# Mutations in an antibody Fv modelled against acyl carrier protein

The target is bacterial acyl carrier protein: MDRNDVSSTVFECLAAVLEIDASTISESQRFAEDLDADSIALVEFVFDLEEQFRKSAGDFAVNDDDLAELKTVGSVVDYVHAALSK

Starting Fv, numbered sequentially along each chain: VH: QVQLQQSGAELVRPGTSVKVSCKASGYKTRNWLAEWIKQRPGQGLEWIGVILRLDGKTNYNEKFRVKATLTADKSSSTAYMQLSSLTSDDSAVYFCARWQFDYWGQGTLVTVSA VL: DIVMTQAAPSVPVTPGESVSISCRSSKSLPNKYGNSLKFWFLQRPGQSPQVLIYRISERASGVPDRFSGSGSGTAFTLRISRVEAEDVGVYYCMQKSKRSRTFGSGTRLEIK

This is the structural model for those sequences.
Amino acid sequence: MDRNDVSSTVFECLAAVLEIDASTISESQRFAEDLDADSIALVEFVFDLEEQFRKSAGDFAVNDDDLAELKTVGSVVDYVHAALSK
Amino acid sequence: QVQLQQSGAELVRPGTSVKVSCKASGYKTRNWLAEWIKQRPGQGLEWIGVILRLDGKTNYNEKFRVKATLTADKSSSTAYMQLSSLTSDDSAVYFCARWQFDYWGQGTLVTVSA
Amino acid sequence: DIVMTQAAPSVPVTPGESVSISCRSSKSLPNKYGNSLKFWFLQRPGQSPQVLIYRISERASGVPDRFSGSGSGTAFTLRISRVEAEDVGVYYCMQKSKRSRTFGSGTRLEIK
């Protein structure tokens, strides 16, 4: 799965949880400061991501320890892309 | 496997408060979100609110914002719902559920009687 | 806020026949992956509700393939083929949003 496909899926999951248009999302945006995403929204987003990427990667999960370090949309795209390239 | 075990039935008087618990157990579960749902006898399901156990963040159905207070104890994997200023309208079964509503507690019957 | 309407409070059925239960939301959420926000539940007498369908059409684990979901926009439908006695109960739709979860009023499936 190339990075553009990962990015598209991440954007659509995030847009659905935040109830915004995916076209307004960019990789540089920060979840708290730029997207006004609270902790409930972020957890729901991670759960939705895990479900979507599990369909293509089988046993995909976001590590709880890594979750706290993911501050921007682009960092999540990079994280998922790296995990799927193993 | 995931289990949500709720506290037992409560018989309480009007004007008092009651606290219902929902304990999550199960190997390697993500039981971070606890949903609470009300069902009056013979009636449908009504969403009360959700709490994130990790940091205590809540979202409430506005109808229940004054009536219900959601709290959590991360160390015991237990979520709580306190209902205040009880009236007969609060007599119901109260369920907890986790994210995606794939697991539900068994329900806690609260009966408010003079 | 979102209102979920199940127009039929009950639906009678003969065992072995097929039935559809309808639900309409007052507002549709953005549609890609937003479909993951629409659910069907069954509550059998004396039991907790159980999820049957999420994402409009995805069956939950252990749910027989005679249960299927469909829909678009504000309308969605649960279809039950070859109804069995164990299917008796109340069926609820639900739409999840950022700030809330809204259940429909319920449709009771009854053997006639």
């Amino acid at each position: 799965m190339d990075r553009n496909d990962v990015s598209s899926t991440v954007f659509e999951c995030l847009a659905a949880v935040l109830e915004i248009d995916a076209s307004t999302i960019s990789e540089s945006q920060r979840f708290a400061e730029d997207l006004d995403a609270d902790s409930i929204a972020l957890v729901e987003f991670v759960f939705d991501l895990e479900e979507q990427f599990r369909k293509s990667a089988g046993d995909f999960a976001v590590n709880d320890d890594d979750l706290a370090e993911l501050k921007t949309v682009g960092s999540v795209v990079d994280y998922v892309h790296a995990a799927l390239s193993k | 496997q995931v289990q949500l075990q709720q506290s037992g039935a409560e018989l309480v008087r009007p004007g008092t408060s009651v606290k219902v618990s929902c304990k999550a157990s199960g190997y390697k579960t993500r039981n971070w979100l606890a949903e609470w749902i009300k069902q009056r006898p013979g009636q449908g399901l009504e969403w009360i609110g959700v709490i994130l156990r990790l940091d205590g963040k809540t979202n409430y159905n506005e109808k229940f914002r004054v009536k219900a207070t959601l709290t959590a104890d991360k160390s015991s994997s237990t979520a709580y719902m306190q209902l205040s200023s009880l009236t007969s309208d609060d007599s119901a079964v109260y369920f907890c559920a986790r994210w995606q509503f794939d697991y539900w507690g068994q329900g806690t019957l609260v009966t408010v009687s003079a | 806020d979102i209102v979920m309407t199940q127009a039929a409070p009950s639906v009678p059925v003969t065992p072995g026949e097929s039935v559809s239960i309808s639900c309409r939301s007052s507002k549709s959420l953005p549609n890609k992956y937003g479909n993951s926000l629409k659910f069907w539940f069954l509550q059998r007498p004396g039991q907790s509700p159980q999820v049957l369908i999420y994402r409009i059409s995805e069956r939950a684990s252990g749910v027989p393939d005679r249960f299927s979901g469909s829909g678009s926009g504000t309308a969605f439908t649960l279809r039950i083929s070859r109804v069995e006695a164990e299917d008796v109960g109340v069926y609820y739709c639900m739409q999840k949003s950022k700030r809330s979860r809204t259940f429909g009023s319920g449709t009771r499936l009854e053997i006639k």

All structures and effects on binding described here are computed predictions, not measurements.

## Round 1: heavy L33V and N59R, light R101I

Heavy L33 rests against target I40, V43 and F47, heavy N59 grazes target D38 and I40, and light R101 forms a salt bridge with target E44. The mutant scores below the starting design. Heavy R59 pairs with D38, but V33 barely reaches the hydrophobic patch and light I101 has no stable partner. The lost packing and charge pairing probably outweigh the new bridges.

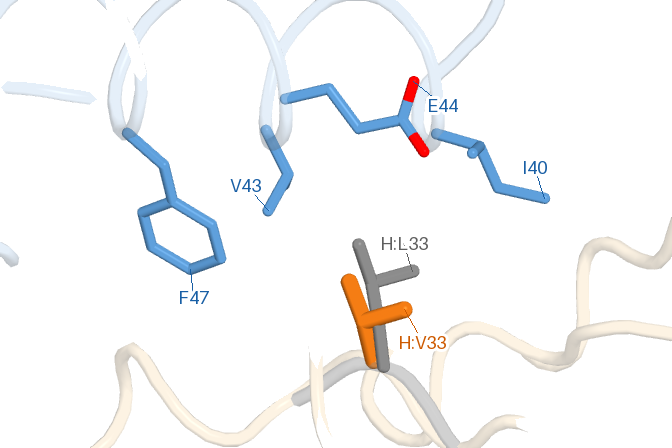
Heavy L33V near target I40, V43, E44 and F47, with the old side chain gray, the new one orange and target residues blue. The close-ups each come from a single predicted structure, whose polar contacts are dashed; only those that persist from model to model count as bonds in the text.

## Round 2: heavy L33R, light L37W and R101K

Alongside the same two positions, this round changes light L37, which only brushes target A16. The result scores far below the start. Light W37 packs against target A16 and D48, while K101 fails to hold E44. Heavy R33 bridges to E44 instead, but abandons the hydrophobic patch, a likely cost.

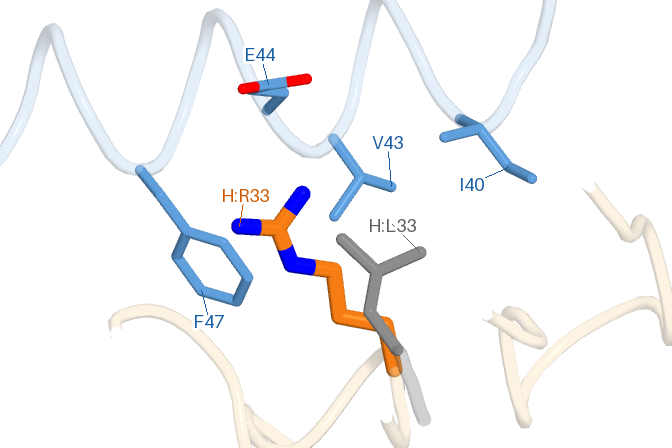
Heavy L33R with target I40, V43, E44 and F47.

## Round 3: heavy L33K, light K32Y

Lysine replaces the leucine on the hydrophobic patch, and tyrosine replaces light K32, which lies against target E12. This pair scores below the start. Light Y32 contacts target D21, and heavy K33 pairs with E44. Again, a salt bridge seems a poor exchange for nonpolar packing.

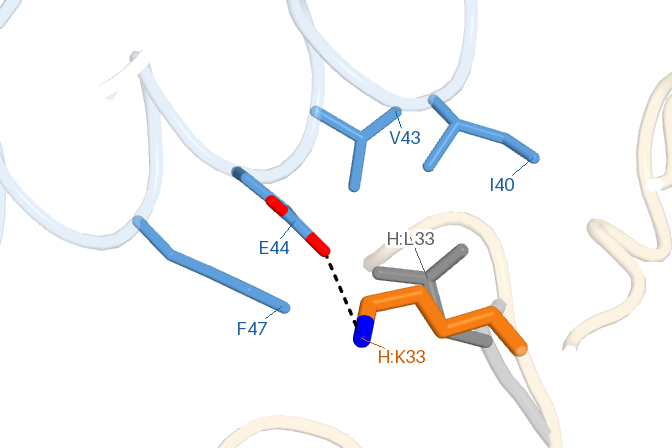
Heavy L33K beside target I40, V43, E44 and F47.

## Round 4: heavy R30E, light Y33V and R101Y

Heavy R30 bridges to target E50 and D64, touches F47 and hydrogen-bonds to the V62 backbone. Light Y33 covers target E12, C13, A16 and Q52, and light R101 pairs with E44. Replacing all three scores below the start. Light V33 and Y101 only skim the target, and heavy E30 sits near D64, where the reversed charge probably turns attraction into repulsion.

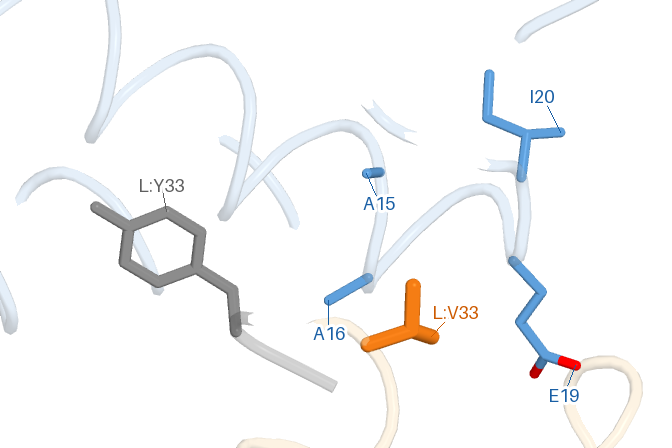
Light Y33V with target A15, A16, E19 and I20, the old binder overlaid on the new pose.

## Round 5: heavy K57D, light K32S and L37F

Beforehand, heavy K57 lies against target D38 and I40, light K32 touches E12, and light L37 grazes A16. The combination scores above the start and becomes the best design so far.

Heavy D57 keeps I40 and hydrogen-bonds to target S39, despite the like charge of D38 nearby. Light F37 packs on A16, while S32 makes no lasting contact. Light N31 gains a hydrogen bond to the target I20 backbone, and light Y33 and R55 engage D48. The added hydrogen bonds and aromatic packing may both contribute.

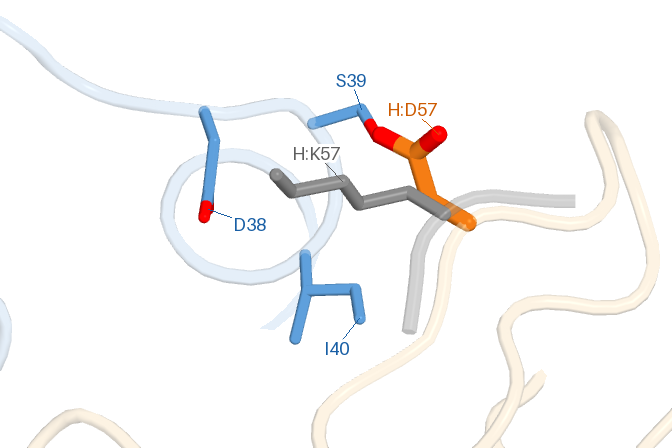
Heavy K57D with target D38, S39 and I40.

## Round 6: heavy L33V, light K96L

Heavy L33 now contacts target I40, V43 and E44, and light K96 just reaches E44. The mutant scores below the best design so far. Light L96 has no steady contact, and heavy V33 only grazes V43 and F47, suggesting that valine is too short to fill this site.

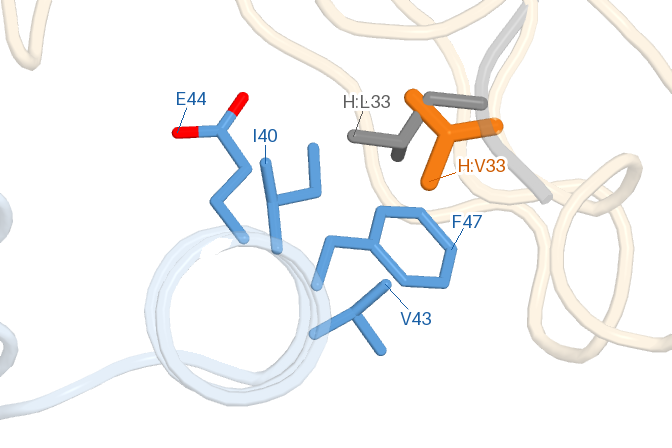
Heavy L33V against target I40, V43, E44 and F47.

## Round 7: heavy N31L and W99Y

Heavy N31 has no stable target contact, and heavy W99 packs against target F47. With both replaced, the design scores above the best so far and takes its place.

Heavy L31 adds nonpolar contact with F47. Heavy Y99 spans target E44, F47 and D48 and hydrogen-bonds to D48, as does heavy Q100, while light K96 forms a salt bridge with E44. Tyrosine plausibly suits an aromatic residue flanked by acids, offering both a ring and a hydroxyl, though its effect cannot be separated from the leucine's.

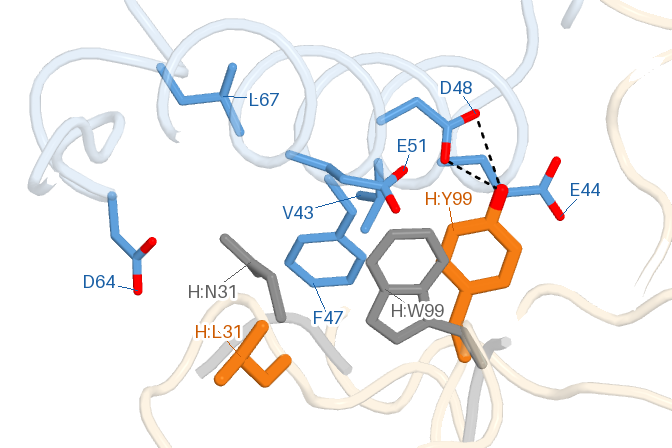
Heavy W99Y and N31L with target V43, E44, F47, D48, E51, D64 and L67.

## Round 8: heavy L33I, light Y33E and R101Q

Heavy L33 touches target I40, V43, E44 and F47. Light Y33 covers E12, C13, A16 and Q52, hydrogen-bonding to the last, and light R101 bridges to E44. These mutations score below the best design so far. Heavy I33 loses I40, light Q101 loses the bridge, and light E33 approaches target E12. Repulsion between those glutamates may compound the losses.

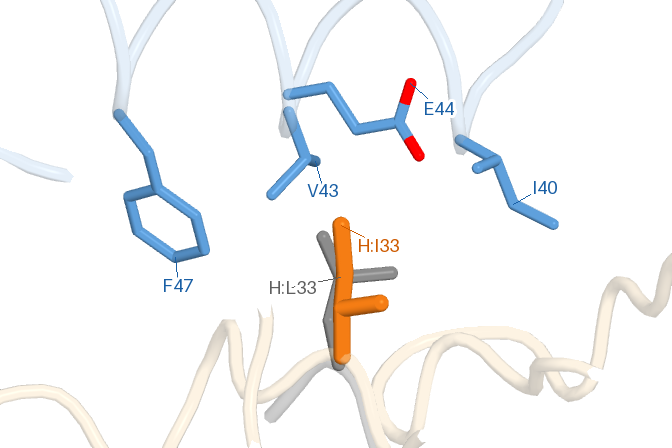
Heavy L33I with target I40, V43, E44 and F47.

## Round 9: heavy L33R, L52I and Y99F

Heavy L33 occupies the hydrophobic patch, L52 lies on target S39 and V43, and Y99 spans target E44, F47 and D48. The variant scores far below the best design so far. Heavy I52 packs on I40 and V43, and F99, lacking a hydroxyl, loses D48. Heavy R33 bridges to E44 but retains only V43 of the patch. Both large drops so far include this arginine, making it the likeliest cause.

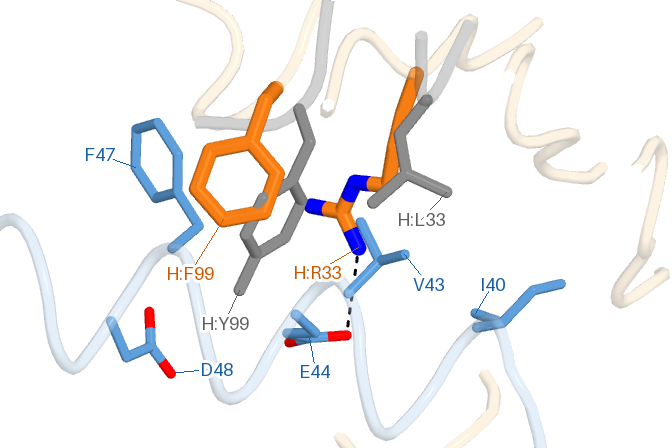
Heavy L33R and Y99F with target I40, V43, E44, F47 and D48.

## Round 10: light Y33N and E58D

Light Y33 covers target E12, C13, A16 and Q52, while light E58 pairs with target K55 and lies near E51. The mutant scores about level with the best design so far and is not kept. Light D58 preserves the glutamate's interactions, and N33 barely contacts E12 and A16. The tyrosine's packing therefore appears dispensable here.

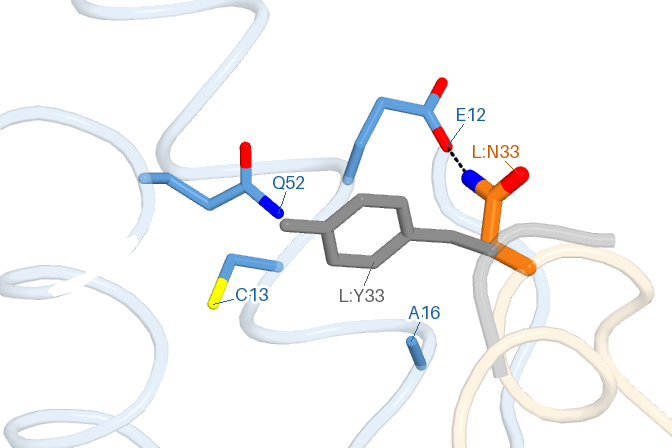
Light Y33N with target E12, C13, A16 and Q52.

## Round 11: heavy L33V, Y99V and Q100R

Heavy L33 and Y99 both contact target E44 and F47, with L33 also on I40 and V43, and heavy Y99 and Q100 hydrogen-bond to D48. The triple mutant scores below the best design so far. Heavy R100 touches F47 and bridges to D48, but V33 keeps only V43 and V99 loses D48. The smaller side chains probably leave the central helix less well covered.

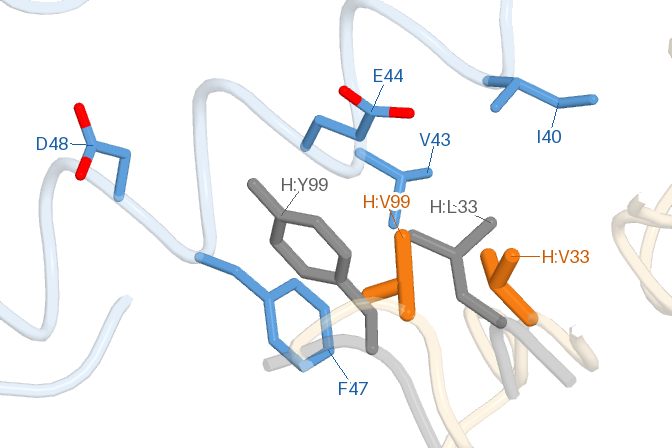
Heavy Y99V and L33V with target I40, V43, E44, F47 and D48.

## Round 12: heavy L31V, light E58N

Heavy L31 rests on target F47, and light E58 bridges to target K55. Scoring neither clearly above nor below the best design so far, this pair is set aside. Heavy V31 packs on V43 and F47, and light N58 hydrogen-bonds to K55. Each seems to do much the same job as its predecessor.

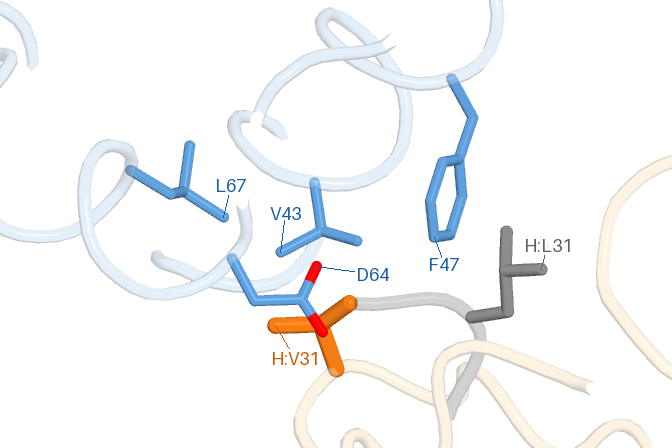
Heavy L31V with target V43, F47, D64 and L67, the old binder overlaid on the new pose.

## Round 13: heavy Y99A and Q100N

Both original residues hydrogen-bond to target D48, and Y99 also packs on E44 and F47. Shortening them scores below the best design so far. Heavy A99 touches only F47, N100 has no steady partner, and light K96 loses its bridge to E44. The shorter side chains likely leave this surface underfilled.

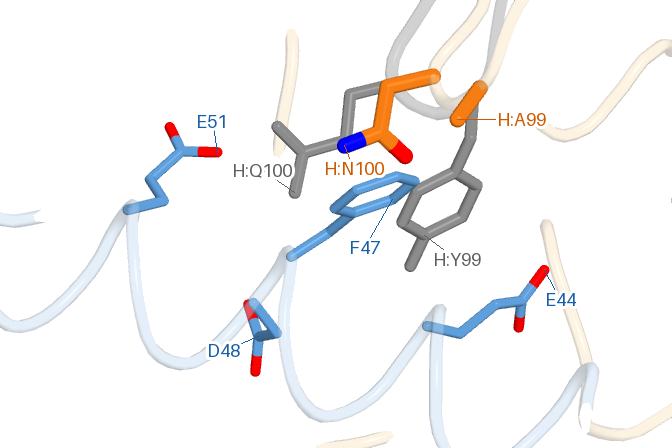
Heavy Y99A and Q100N with target E44, F47, D48 and E51.

## Round 14: heavy L52N and Q100P, light R99K

Heavy L52 lies on target S39 and V43, heavy Q100 hydrogen-bonds to D48, and light R99 pairs with D38. This set scores above the best design so far and is carried forward.

Heavy N52 hydrogen-bonds to S39, P100 packs against F47, and light K99 keeps the D38 bridge. The unchanged heavy W32 now contacts target V43, D64 and L67. Heavy positions 99 and 100 both lose their hydrogen bonds to D48, so these appear nonessential. Broader nonpolar packing and another partner for the S39 hydroxyl may explain the gain.

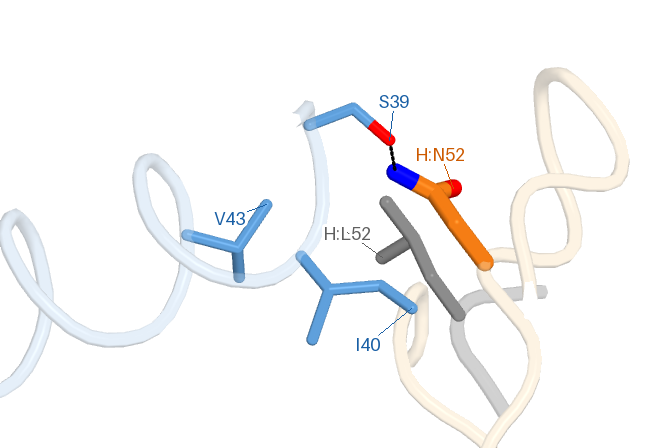
Heavy L52N with target S39, I40 and V43.

## Round 15: heavy Y99N, light L29I and E58N

Heavy Y99 packs on target E44 and F47, light L29 touches E19, and light E58 bridges to K55. The mutant scores below the new best design. Light I29 keeps E19, N58 only grazes K55, and heavy N99 hydrogen-bonds to E44 but leaves F47. Since E58N was tolerated in round 12, losing the tyrosine's packing is the more probable cause.

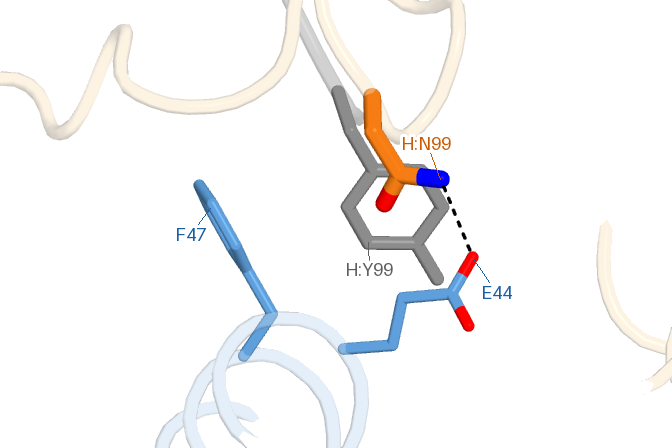
Heavy Y99N with target E44 and F47.

## Round 16: heavy R30S and W32F, light K98R

Heavy R30 holds target F47, E50, V62 and D64, heavy W32 covers V43, D64 and L67, and light K98 contacts L18 and E19. Together the mutations score below the best design so far. Light R98 adds hydrogen bonds to the target L18 and D36 backbones, but heavy S30 has no stable contact and F32 keeps only V43. The heavy-chain losses probably dominate.

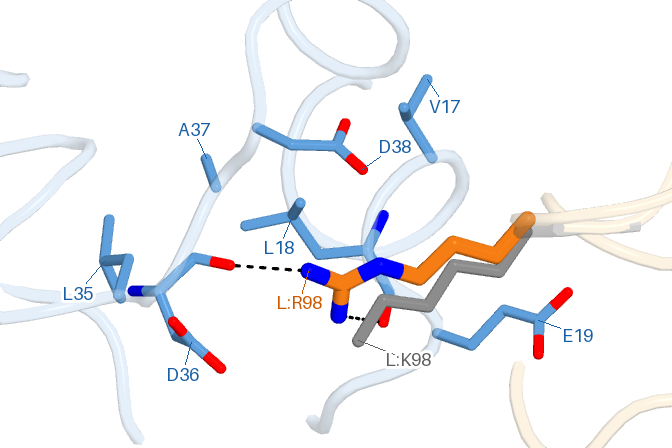
Light K98R with target V17, L18, E19, L35, D36, A37 and D38.

## The final design and what the predictions favor

The round 14 design is the best overall. It scores far above the start, has a confidently predicted interface, and carries heavy N31L, L52N, K57D, W99Y and Q100P with light K32S, L37F and R99K.

Final sequence: VH: QVQLQQSGAELVRPGTSVKVSCKASGYKTRLWLAEWIKQRPGQGLEWIGVINRLDGDTNYNEKFRVKATLTADKSSSTAYMQLSSLTSDDSAVYFCARYPFDYWGQGTLVTVSA VL: DIVMTQAAPSVPVTPGESVSISCRSSKSLPNSYGNSFKFWFLQRPGQSPQVLIYRISERASGVPDRFSGSGSGTAFTLRISRVEAEDVGVYYCMQKSKKSRTFGSGTRLEIK

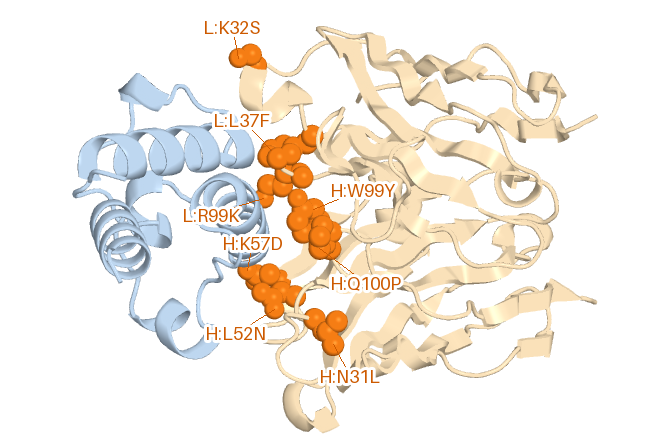
The final complex, with the target pale blue, the binder pale orange and side chains that differ from the start as orange spheres.

Every round combines mutations, so preferences at single positions are inferences. The predictions favor nonpolar coverage of target I40, V43 and F47, using leucine at heavy 33, tryptophan at 32, tyrosine at 99 and proline at 100. Light F37 covers a second patch at target A16 and V17, and short polar residues at heavy 52, 55 and 57 hydrogen-bond to target S39.

Around this core, the predictions favor positive side chains facing the target's acids: heavy R30 at E50 and D64, light K96 and R101 at E44, light R55 at D48, and light K99 at D38. Heavy 31 and light 58 tolerate conservative changes, and light 33 tolerates asparagine.

The changes to avoid are replacing heavy L33, especially with arginine, shrinking heavy Y99, removing the arginines at heavy 30 or light 101, and placing glutamate beside target E12 or D64. Even on this acidic target, the predictions do not favor a salt bridge gained at the expense of the central hydrophobic packing.